# Side-chain replacements in a nanobody against a 3-hydroxyacyl-ACP dehydratase

The starting design was a 120-residue nanobody (VHH), modeled with its CDR2 loop lying along a strand of a 3-hydroxyacyl-ACP dehydratase from Bacteroidota. All structures and binding outcomes described here were computed, and none was tested by experiment. Residues are numbered sequentially along each chain, without an antibody numbering scheme.

Target sequence: MEYEFIVEINPDDTLFQGHFPGRPVLPGVCTIQIVKECICSVLGKDLHFMNISQCKFIGMVDPQIDNRLTITFSYKNDEEQKTMVNASVSNADRVVSKIKAALV

Starting nanobody sequence: EVQLVESGGGLVQPGGSLRLSCAASGFTFPIPHMAWFRQAPGKEREFVAESYLSIFTIYGASVVGRFTMSRDDSKNTVYLQMNSLRAEDTAVYYCAAIRRPSENGRIYYWGQGTLVTVSS

Predicted complex (target, then binder):
Amino acid sequence: MEYEFIVEINPDDTLFQGHFPGRPVLPGVCTIQIVKECICSVLGKDLHFMNISQCKFIGMVDPQIDNRLTITFSYKNDEEQKTMVNASVSNADRVVSKIKAALV
Amino acid sequence: EVQLVESGGGLVQPGGSLRLSCAASGFTFPIPHMAWFRQAPGKEREFVAESYLSIFTIYGASVVGRFTMSRDDSKNTVYLQMNSLRAEDTAVYYCAAIRRPSENGRIYYWGQGTLVTVSS
């Protein structure tokens, strides 16, 4: 089963003044945190990444150009109650990040 | 004592609009994670939207483009503007604040809920 979330980024937030002046970029750690929040919201649990077997940042996210991301993910539980997640982050044009991880 | 109080629910026709409010008290402000959930009769509680400070807002796909979450930290209040309402939006809407008092858990502080009925 695949889940979908839409994230709207505030391009005027002071975070983007420091990262980077004249060239705002969403930090990769924010993307990872967004995906974690989406997963936890679906499962109703506070899960933590046990390991991240794939984390690709394929494209930069400039919130002044496009402040909307689509998060899609699927999960399954293994026999040891680990949650295995496959997530993609896209803007209007392309996939900008891919994450495969185990959470507990 | 921490408290979340929702208001603004009611009866509205399909295609109509409502604006929900949630006033928070007894917390240390600003509250980083604020959220809206809803529960329709006979269904499990469903995620609607979550804000992280003023940085980003996450929406469930079923409400995107129709619902807008906002916050006013000077009033310790979050809002849910609901437009183009449909019968399937009928639910009790809950405001939540999310705290992490320990490494093992996520604690939700829930309001009492406010009923939204979309019916002709």
């Amino acid at each position: 089963m695949e889940y979908e979330f839409i994230v709207e980024i505030n391009p005027d937030d002071t975070l983007f003044q420091g990262h980077f002046p004249g060239r705002p970029v969403l930090p990769g750690v924010c993307t990872i945190q967004i995906v974690k929040e989406c997963i936890c919201s679906v499962l109703g649990k506070d899960l933590h990444f046990m390991n991240i077997s794939q984390c690709k940042f394929i494209g930069m996210v400039d919130p002044q150009i496009d402040n909307r991301l689509t998060i899609t993910f699927s999960y399954k539980n293994d026999e040891e109650q680990k949650t295995m997640v496959n997530a993609s982050v896209s803007n209007a044009d392309r996939v900008v990040s891919k994450i495969k991880a185990a959470l507990v | 004592e921490v408290q979340l109080v929702e208001s603004g629910g009611g009866l509205v026709q399909p295609g109509g609009s409502l604006r929900l409010s949630c006033a928070a008290s007894g917390f240390t402000f600003p509250i980083p994670h604020m959220a809206w959930f809803r529960q329709a009769p006979g269904k499990e509680r469903e995620f609607v939207a979550e804000s992280y400070l003023s940085i980003f807002t996450i929406y469930g796909a079923s409400v995107v483009g129709r619902f807008t979450m906002s916050r006013d930290d000077s009033k310790n209040t979050v809002y849910l503007q609901m437009n183009s309402l449909r019968a399937e939006d009928t639910a009790v809407y809950y405001c939540a604040a999310i705290r992490r008092p320990s490494e093992n858990g996520r604690i939700y502080y829930w309001g009492q809920g406010t009923l939204v009925t979309v019916s002709s």

Binder residues Ile55, Thr57 and Tyr59 formed backbone hydrogen bonds with target Asn10, Glu8 and Ile6, respectively. Between them, Phe56 and Ile58 faced hydrophobic residues of the target strand and an adjacent helix. Framework residues Phe47, Ala61 and Val64 added packing, while CDR3 arginines reached target Glu37 and Asp46.

## CDR2 and the target strand

The first variant carried Tyr52Glu, at a binder position with no persistent target contact. The change seemed to do nothing to predicted binding, and the starting design remained the best so far. Glutamate also found no partner, which probably explains the indifference.

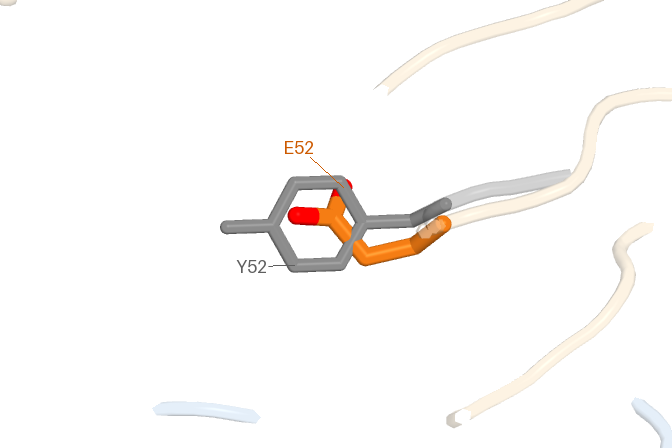
Tyr52Glu, with no target residue near enough to draw; close-ups show the old side chain in gray, the new one in orange and target residues in blue. Only one of the repeated predictions is pictured each time, with dashes for its possible hydrogen bonds; a bond that most other predictions lack is treated as absent in the text.

Thr57Val replaced a residue whose backbone was hydrogen-bonded to target Glu8. With valine in place, predicted binding was about the same, and the replacement was not kept. The backbone bond persisted, suggesting that the threonine hydroxyl contributed little.

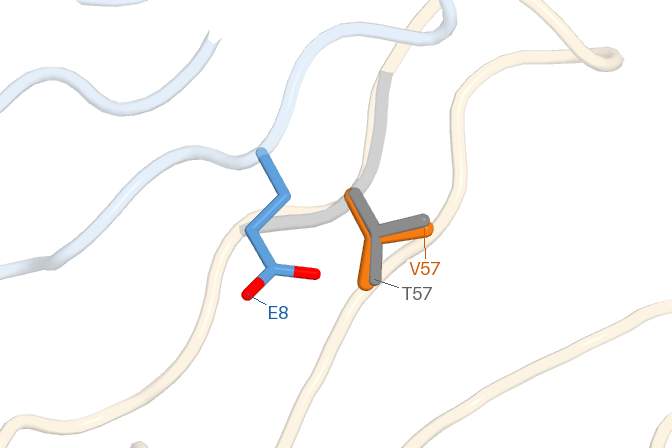
Thr57Val beside target Glu8.

Thr57Ile put a larger branched side chain at the same position opposite Glu8. Modeled binding held steady, and threonine stayed. Isoleucine preserved the bond without adding contacts, as expected for a position that engages mainly through its backbone.

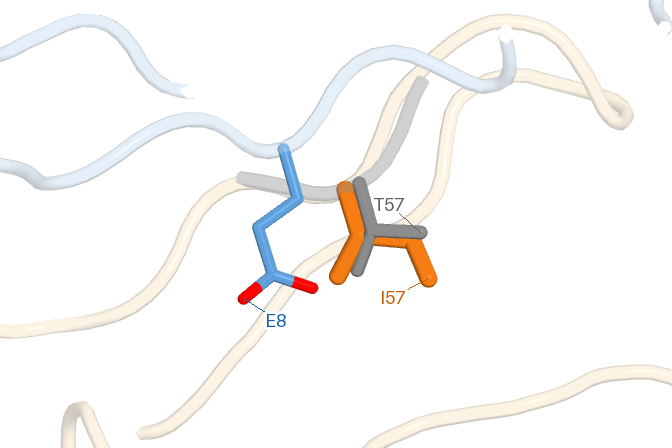
Thr57Ile beside target Glu8.

Thr57Pro was the next replacement opposite Glu8. Judged against the best design so far, it greatly diminished predicted binding and was rejected. No reliable bound arrangement emerged. Proline lacks an amide hydrogen and restricts the backbone, so it probably disrupted the strand pairing that valine and isoleucine had allowed.

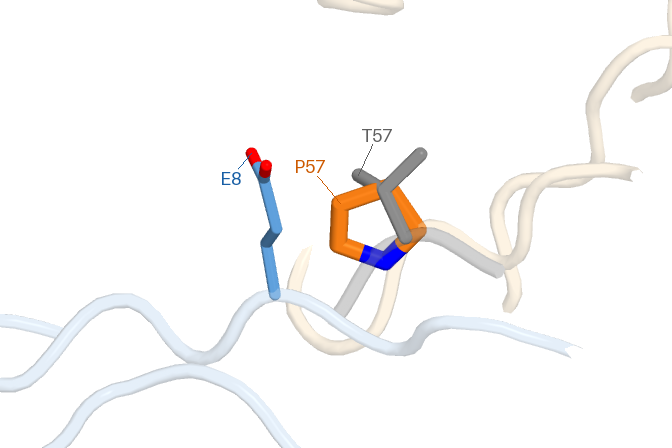
Thr57Pro beside target Glu8.

Ile58Val shortened a side chain that rested against target Phe5, Val7 and Cys38. The change seemed to hurt modeled binding and was dropped. Valine reached the same three residues, but binder Ala61 lost its packing against target Glu4. The smaller side chain may have filled this hydrophobic site less snugly.

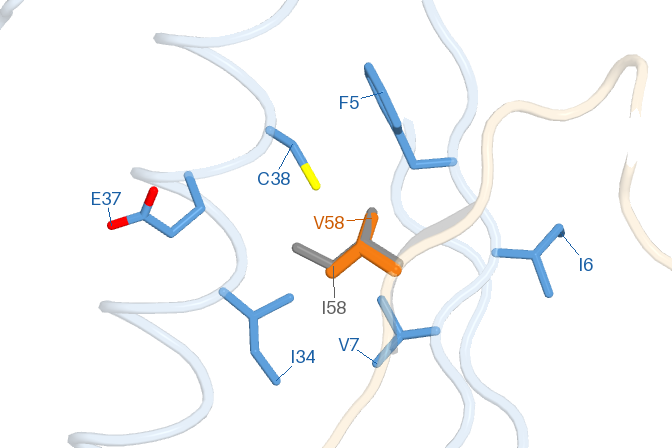
Ile58Val among target Phe5, Ile6, Val7, Ile34, Glu37 and Cys38.

## The hydrophobic face and the CDR3 arginines

One variant combined Phe56Leu, Ile58Leu and Arg106Asp. Phe56 had contacted target Val7 and Ile34, Ile58 had occupied the site just described, and Arg106 had formed a salt bridge with Glu37 while lying against Asp46. With these replacements, predicted binding was far weaker, and all were discarded. The model gave no dependable pose. Placing aspartate near two target carboxylates was a plausible cause, but its effect could not be separated from that of the leucines.

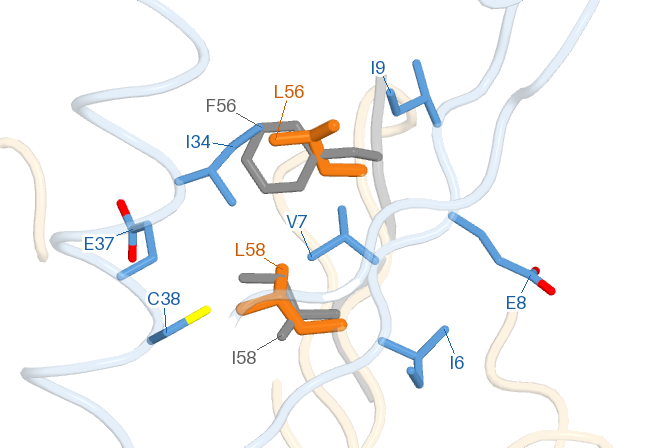
Ile58Leu and Phe56Leu with target Ile6, Val7, Glu8, Ile9, Ile34, Glu37 and Cys38.

Arg100Ser removed a CDR3 charge that paired with target Asp46 but also lay near the positive Lys36. Computed binding held steady, and arginine was retained. Serine only grazed Asp46, so the lost attraction may have been offset by relief from repulsion.

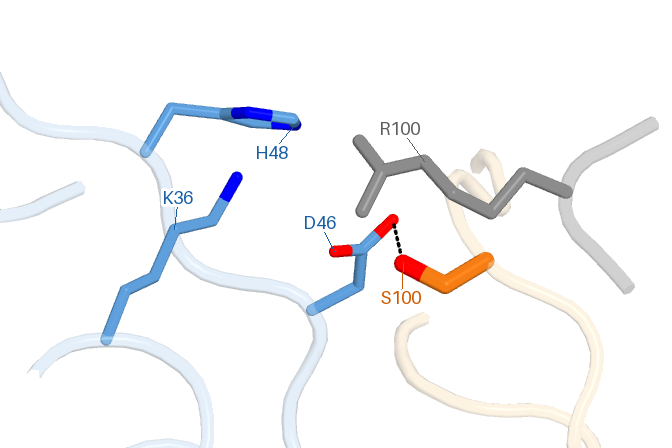
Arg100Ser near target Lys36, Asp46 and His48.

Tyr59Phe removed the hydroxyl from a residue that bonded to the backbone of target Ile6 and packed against Glu8. The replacement conferred weaker predicted binding than the best design so far and was not adopted. Both interactions survived, and binder Ile58 gained contact with target Glu37, so the contacts did not explain the decline.

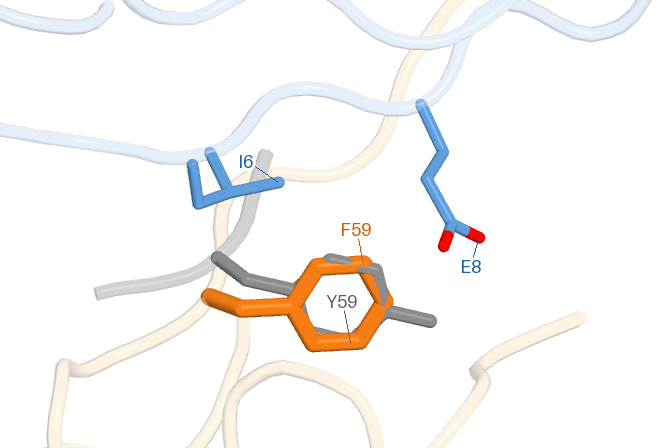
Tyr59Phe beside target Ile6 and Glu8.

Ser54Thr, Phe56Tyr and Tyr59Leu were introduced together. Ser54 had hydrogen-bonded to target Asn10 and Asp13, Phe56 had touched Val7 and Ile34, and Tyr59 had engaged Ile6 and Glu8. The combination seemed to leave predicted binding unchanged and was set aside. All these contacts remained, and Tyr56 also reached Ile9. Position 59 thus accepted a nonaromatic residue in this setting, although opposing effects could have canceled.

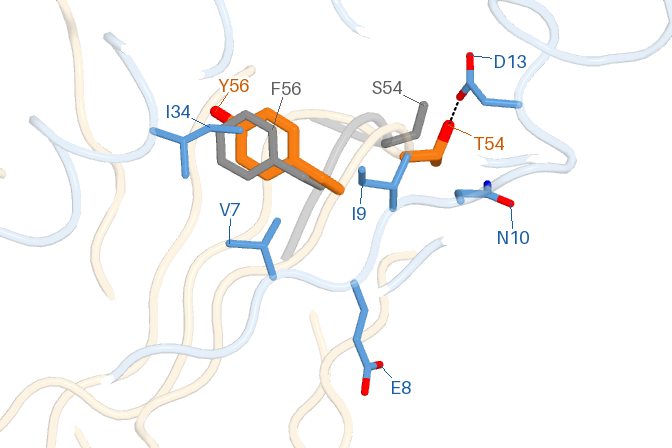
Phe56Tyr and Ser54Thr with target Val7, Glu8, Ile9, Asn10, Asp13 and Ile34.

## The CDR2 tip and neighboring contacts

The next variant carried Ile55Leu, Ile58Lys and Arg106Lys. Ile55 had bonded to target Asn10 and packed against Asp13 and Leu15, Ile58 had contacted Phe5, Val7 and Cys38, and Arg106 had paired with Glu37. With this set in place, modeled binding was weaker, and the starting design stood.

The nanobody shifted: binder Phe47 left target Phe5 and Ser41, while binder His33 and Tyr52 gained hydrogen bonds to Glu37 and Gln33, respectively. Leu55 lacked the Leu15 contact, Lys58 kept only Phe5 of its former partners, and both lysines bonded to Ser41, with the Glu37 salt bridge gone. A charge at the hydrophobic position 58 may have driven the shift.

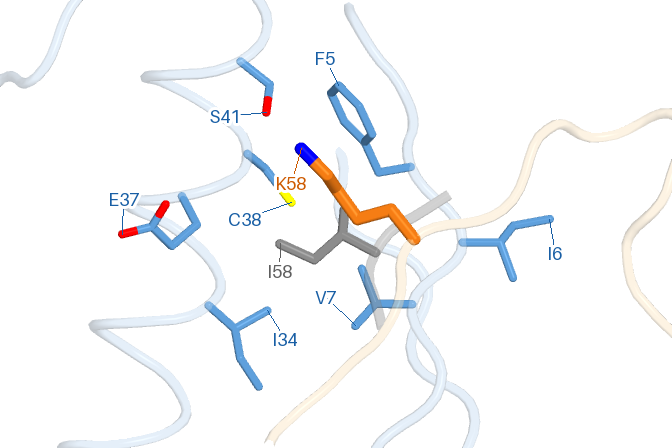
Ile58Lys among target Phe5, Ile6, Val7, Ile34, Glu37, Cys38 and Ser41.

Ile55Leu was then examined alone, at the position facing target Asn10, Asp13 and Leu15. Predicted binding improved, and this variant became the best design so far. Leucine kept those contacts, reached Phe16 and added a backbone hydrogen bond to Asp13. Branching farther from the backbone probably suited this hydrophobic patch. The preceding loss therefore likely arose from one or both lysines.

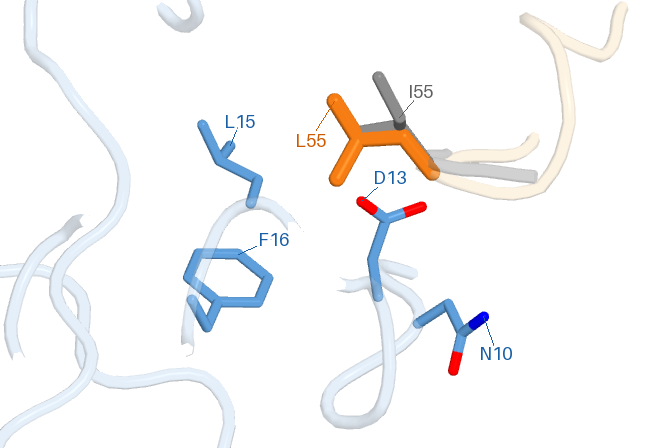
Ile55Leu with target Asn10, Asp13, Leu15 and Phe16.

Pro32Lys, Thr57Val and Arg100Pro were added to the Leu55 design. Pro32, in CDR1, had no persistent contact, Thr57 bonded to target Glu8, and Arg100 now paired with Glu37 while remaining near Lys36. Together they conferred no appreciable change in predicted binding and were not carried forward. Val57 kept the backbone bond, neither Lys32 nor Pro100 engaged the target steadily, and binder Ile58 gained contact with Glu37. The Arg100 salt bridge again appeared dispensable.

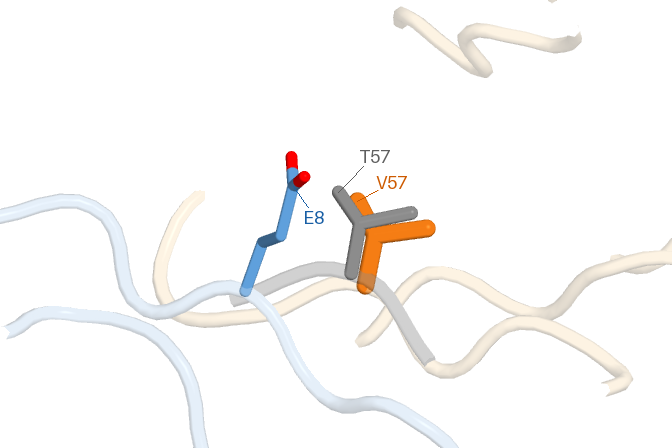
Thr57Val beside target Glu8.

Leu55Asp, Tyr59Arg and Arg100Trp altered the residues facing the target's Leu15–Phe16 patch, Ile6 and Glu8, and Glu37, respectively. The combination seemed to hurt predicted binding severely and was rejected. No credible pose was obtained. Aspartate would be poorly suited to a hydrophobic patch beside the acidic Asp13, although the other replacements may have contributed.

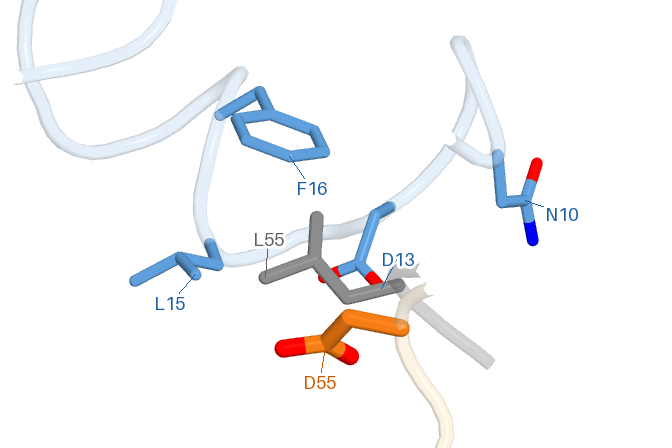
Leu55Asp with target Asn10, Asp13, Leu15 and Phe16.

## The center of CDR2 and the CDR3 periphery

Ile58Ala, Arg100Ser and Gly105Asp came next. Ile58 had packed against target Phe5, Val7 and Cys38, Arg100 had paired with Glu37, and Gly105 had brushed Asp46. With these in place, computed binding was weaker, so the Leu55 design was kept.

Ala58 reached only Val7, Ser100 had no lasting partner, and Asp105 lay near the like-charged Asp46. Binder Leu55 and Tyr59 lost packing against Leu15 and Glu8, while binder Glu50 and Asn104 gained hydrogen bonds to Ser41 and His48. Because Arg100Ser alone had been neutral in the starting design, reduced packing and charge repulsion were the likelier causes.

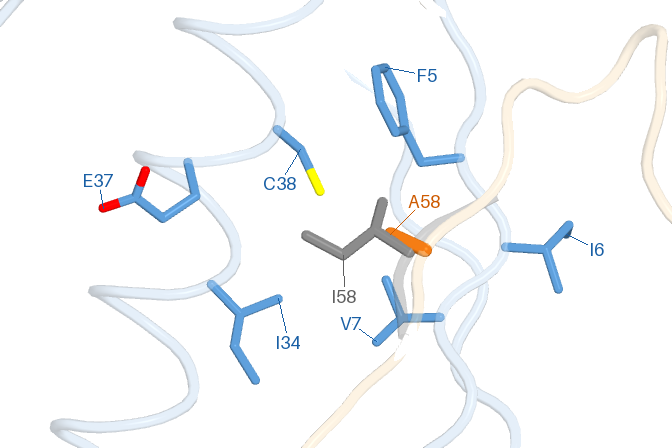
Ile58Ala among target Phe5, Ile6, Val7, Ile34, Glu37 and Cys38.

Another variant combined Phe56Ala, Gly105Asn and Tyr108Asp. Phe56 had rested on target Val7 and Ile34, whereas Gly105 and Tyr108 had only skimmed Asp46 and Cys40, respectively. Predicted binding improved, and this variant became the best design so far.

Ala56 made only light contacts with Val7, Glu8, Ile9 and Ile34. Asn105 still grazed Asp46, Asp108 had no steady partner, and binder Arg106 lost contact with Cys40. However, binder Tyr52 now packed against target Ile34 and Glu37, and Leu55 reached Leu26. Removing the phenyl ring may have let these neighbors settle closer, but no variant isolated that replacement.

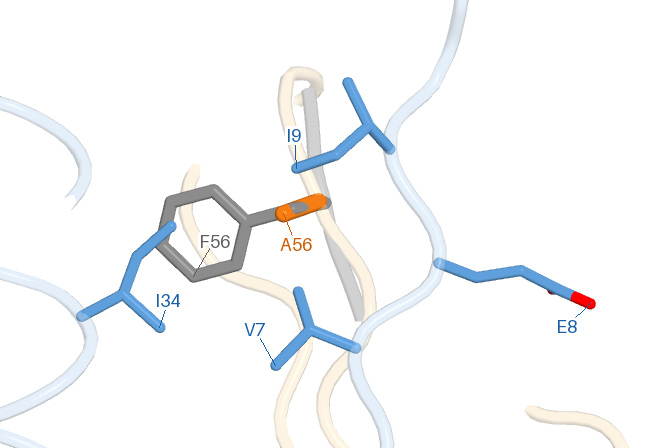
Phe56Ala with target Val7, Glu8, Ile9 and Ile34.

Thr57Asp, Tyr59Asn and Arg100Asp were made on this new background. Thr57 and Tyr59 had bonded to the backbone of target Glu8 and Ile6, and Arg100, still near Lys36, had formed salt bridges with Glu37 and Asp46. Judged against the best design so far, the set greatly diminished predicted binding and was discarded. Both backbone bonds persisted, while Asp100 made no stable contact. Added negative charge near an acidic surface, or the lower strand propensity of aspartate and asparagine, may have been responsible.

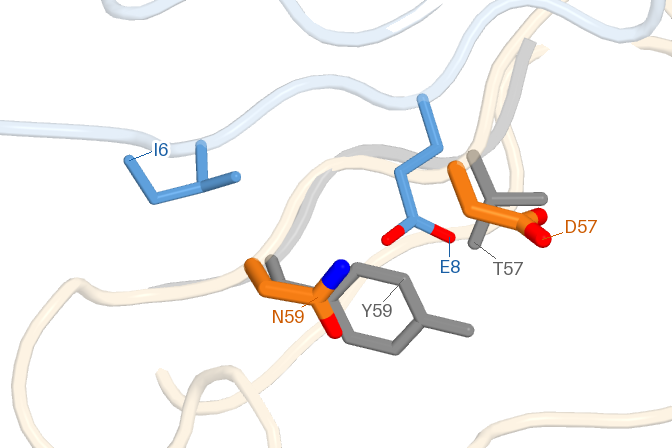
Thr57Asp and Tyr59Asn beside target Ile6 and Glu8.

## The final complex

The best design overall carried Ile55Leu, Phe56Ala, Gly105Asn and Tyr108Asp. It was predicted to bind far better than the starting design, and its interface was modeled with confidence.

Final nanobody sequence: EVQLVESGGGLVQPGGSLRLSCAASGFTFPIPHMAWFRQAPGKEREFVAESYLSLATIYGASVVGRFTMSRDDSKNTVYLQMNSLRAEDTAVYYCAAIRRPSENNRIDYWGQGTLVTVSS

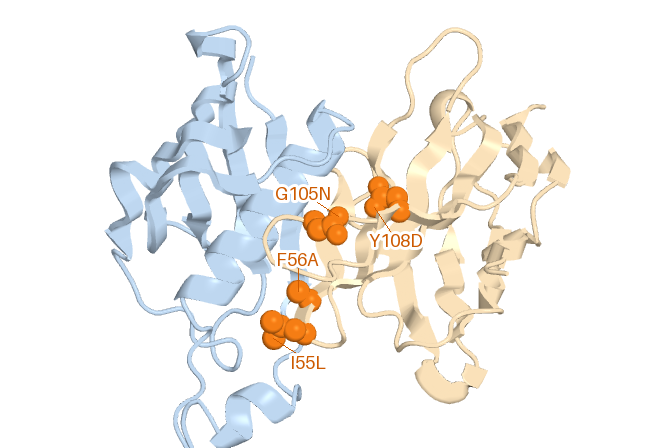
The final complex, with the target in pale blue, the binder in pale orange and side chains that differ from the start as orange spheres.

The predictions favored a CDR2 that paired through its backbone at positions 55, 57 and 59 with target Asn10, Glu8 and Ile6. Position 57 accepted threonine, valine or isoleucine, but not proline. Tyrosine was preferred to phenylalanine at 59, and serine or threonine at 54 maintained hydrogen bonds to Asn10 and Asp13.

Two hydrophobic binder residues appeared to anchor the interface. Leucine was favored at 55, where it finally contacted target Leu15, Phe16, Leu26 and Cys30. Isoleucine was favored at 58, against Phe5, Val7 and Ile34, and every variant that changed it fared worse. Position 56 did not need a large side chain, and alanine there accompanied new packing by Tyr52.

In CDR3, Arg100 was replaceable by serine, whereas Arg106 was changed only in combinations that weakened predicted binding. Although the evidence came from combined replacements, the predictions argued against charges at the two hydrophobic anchors and against aspartate at 57, 100, 105 or 106, close to the target's Glu8, Glu37 and Asp46.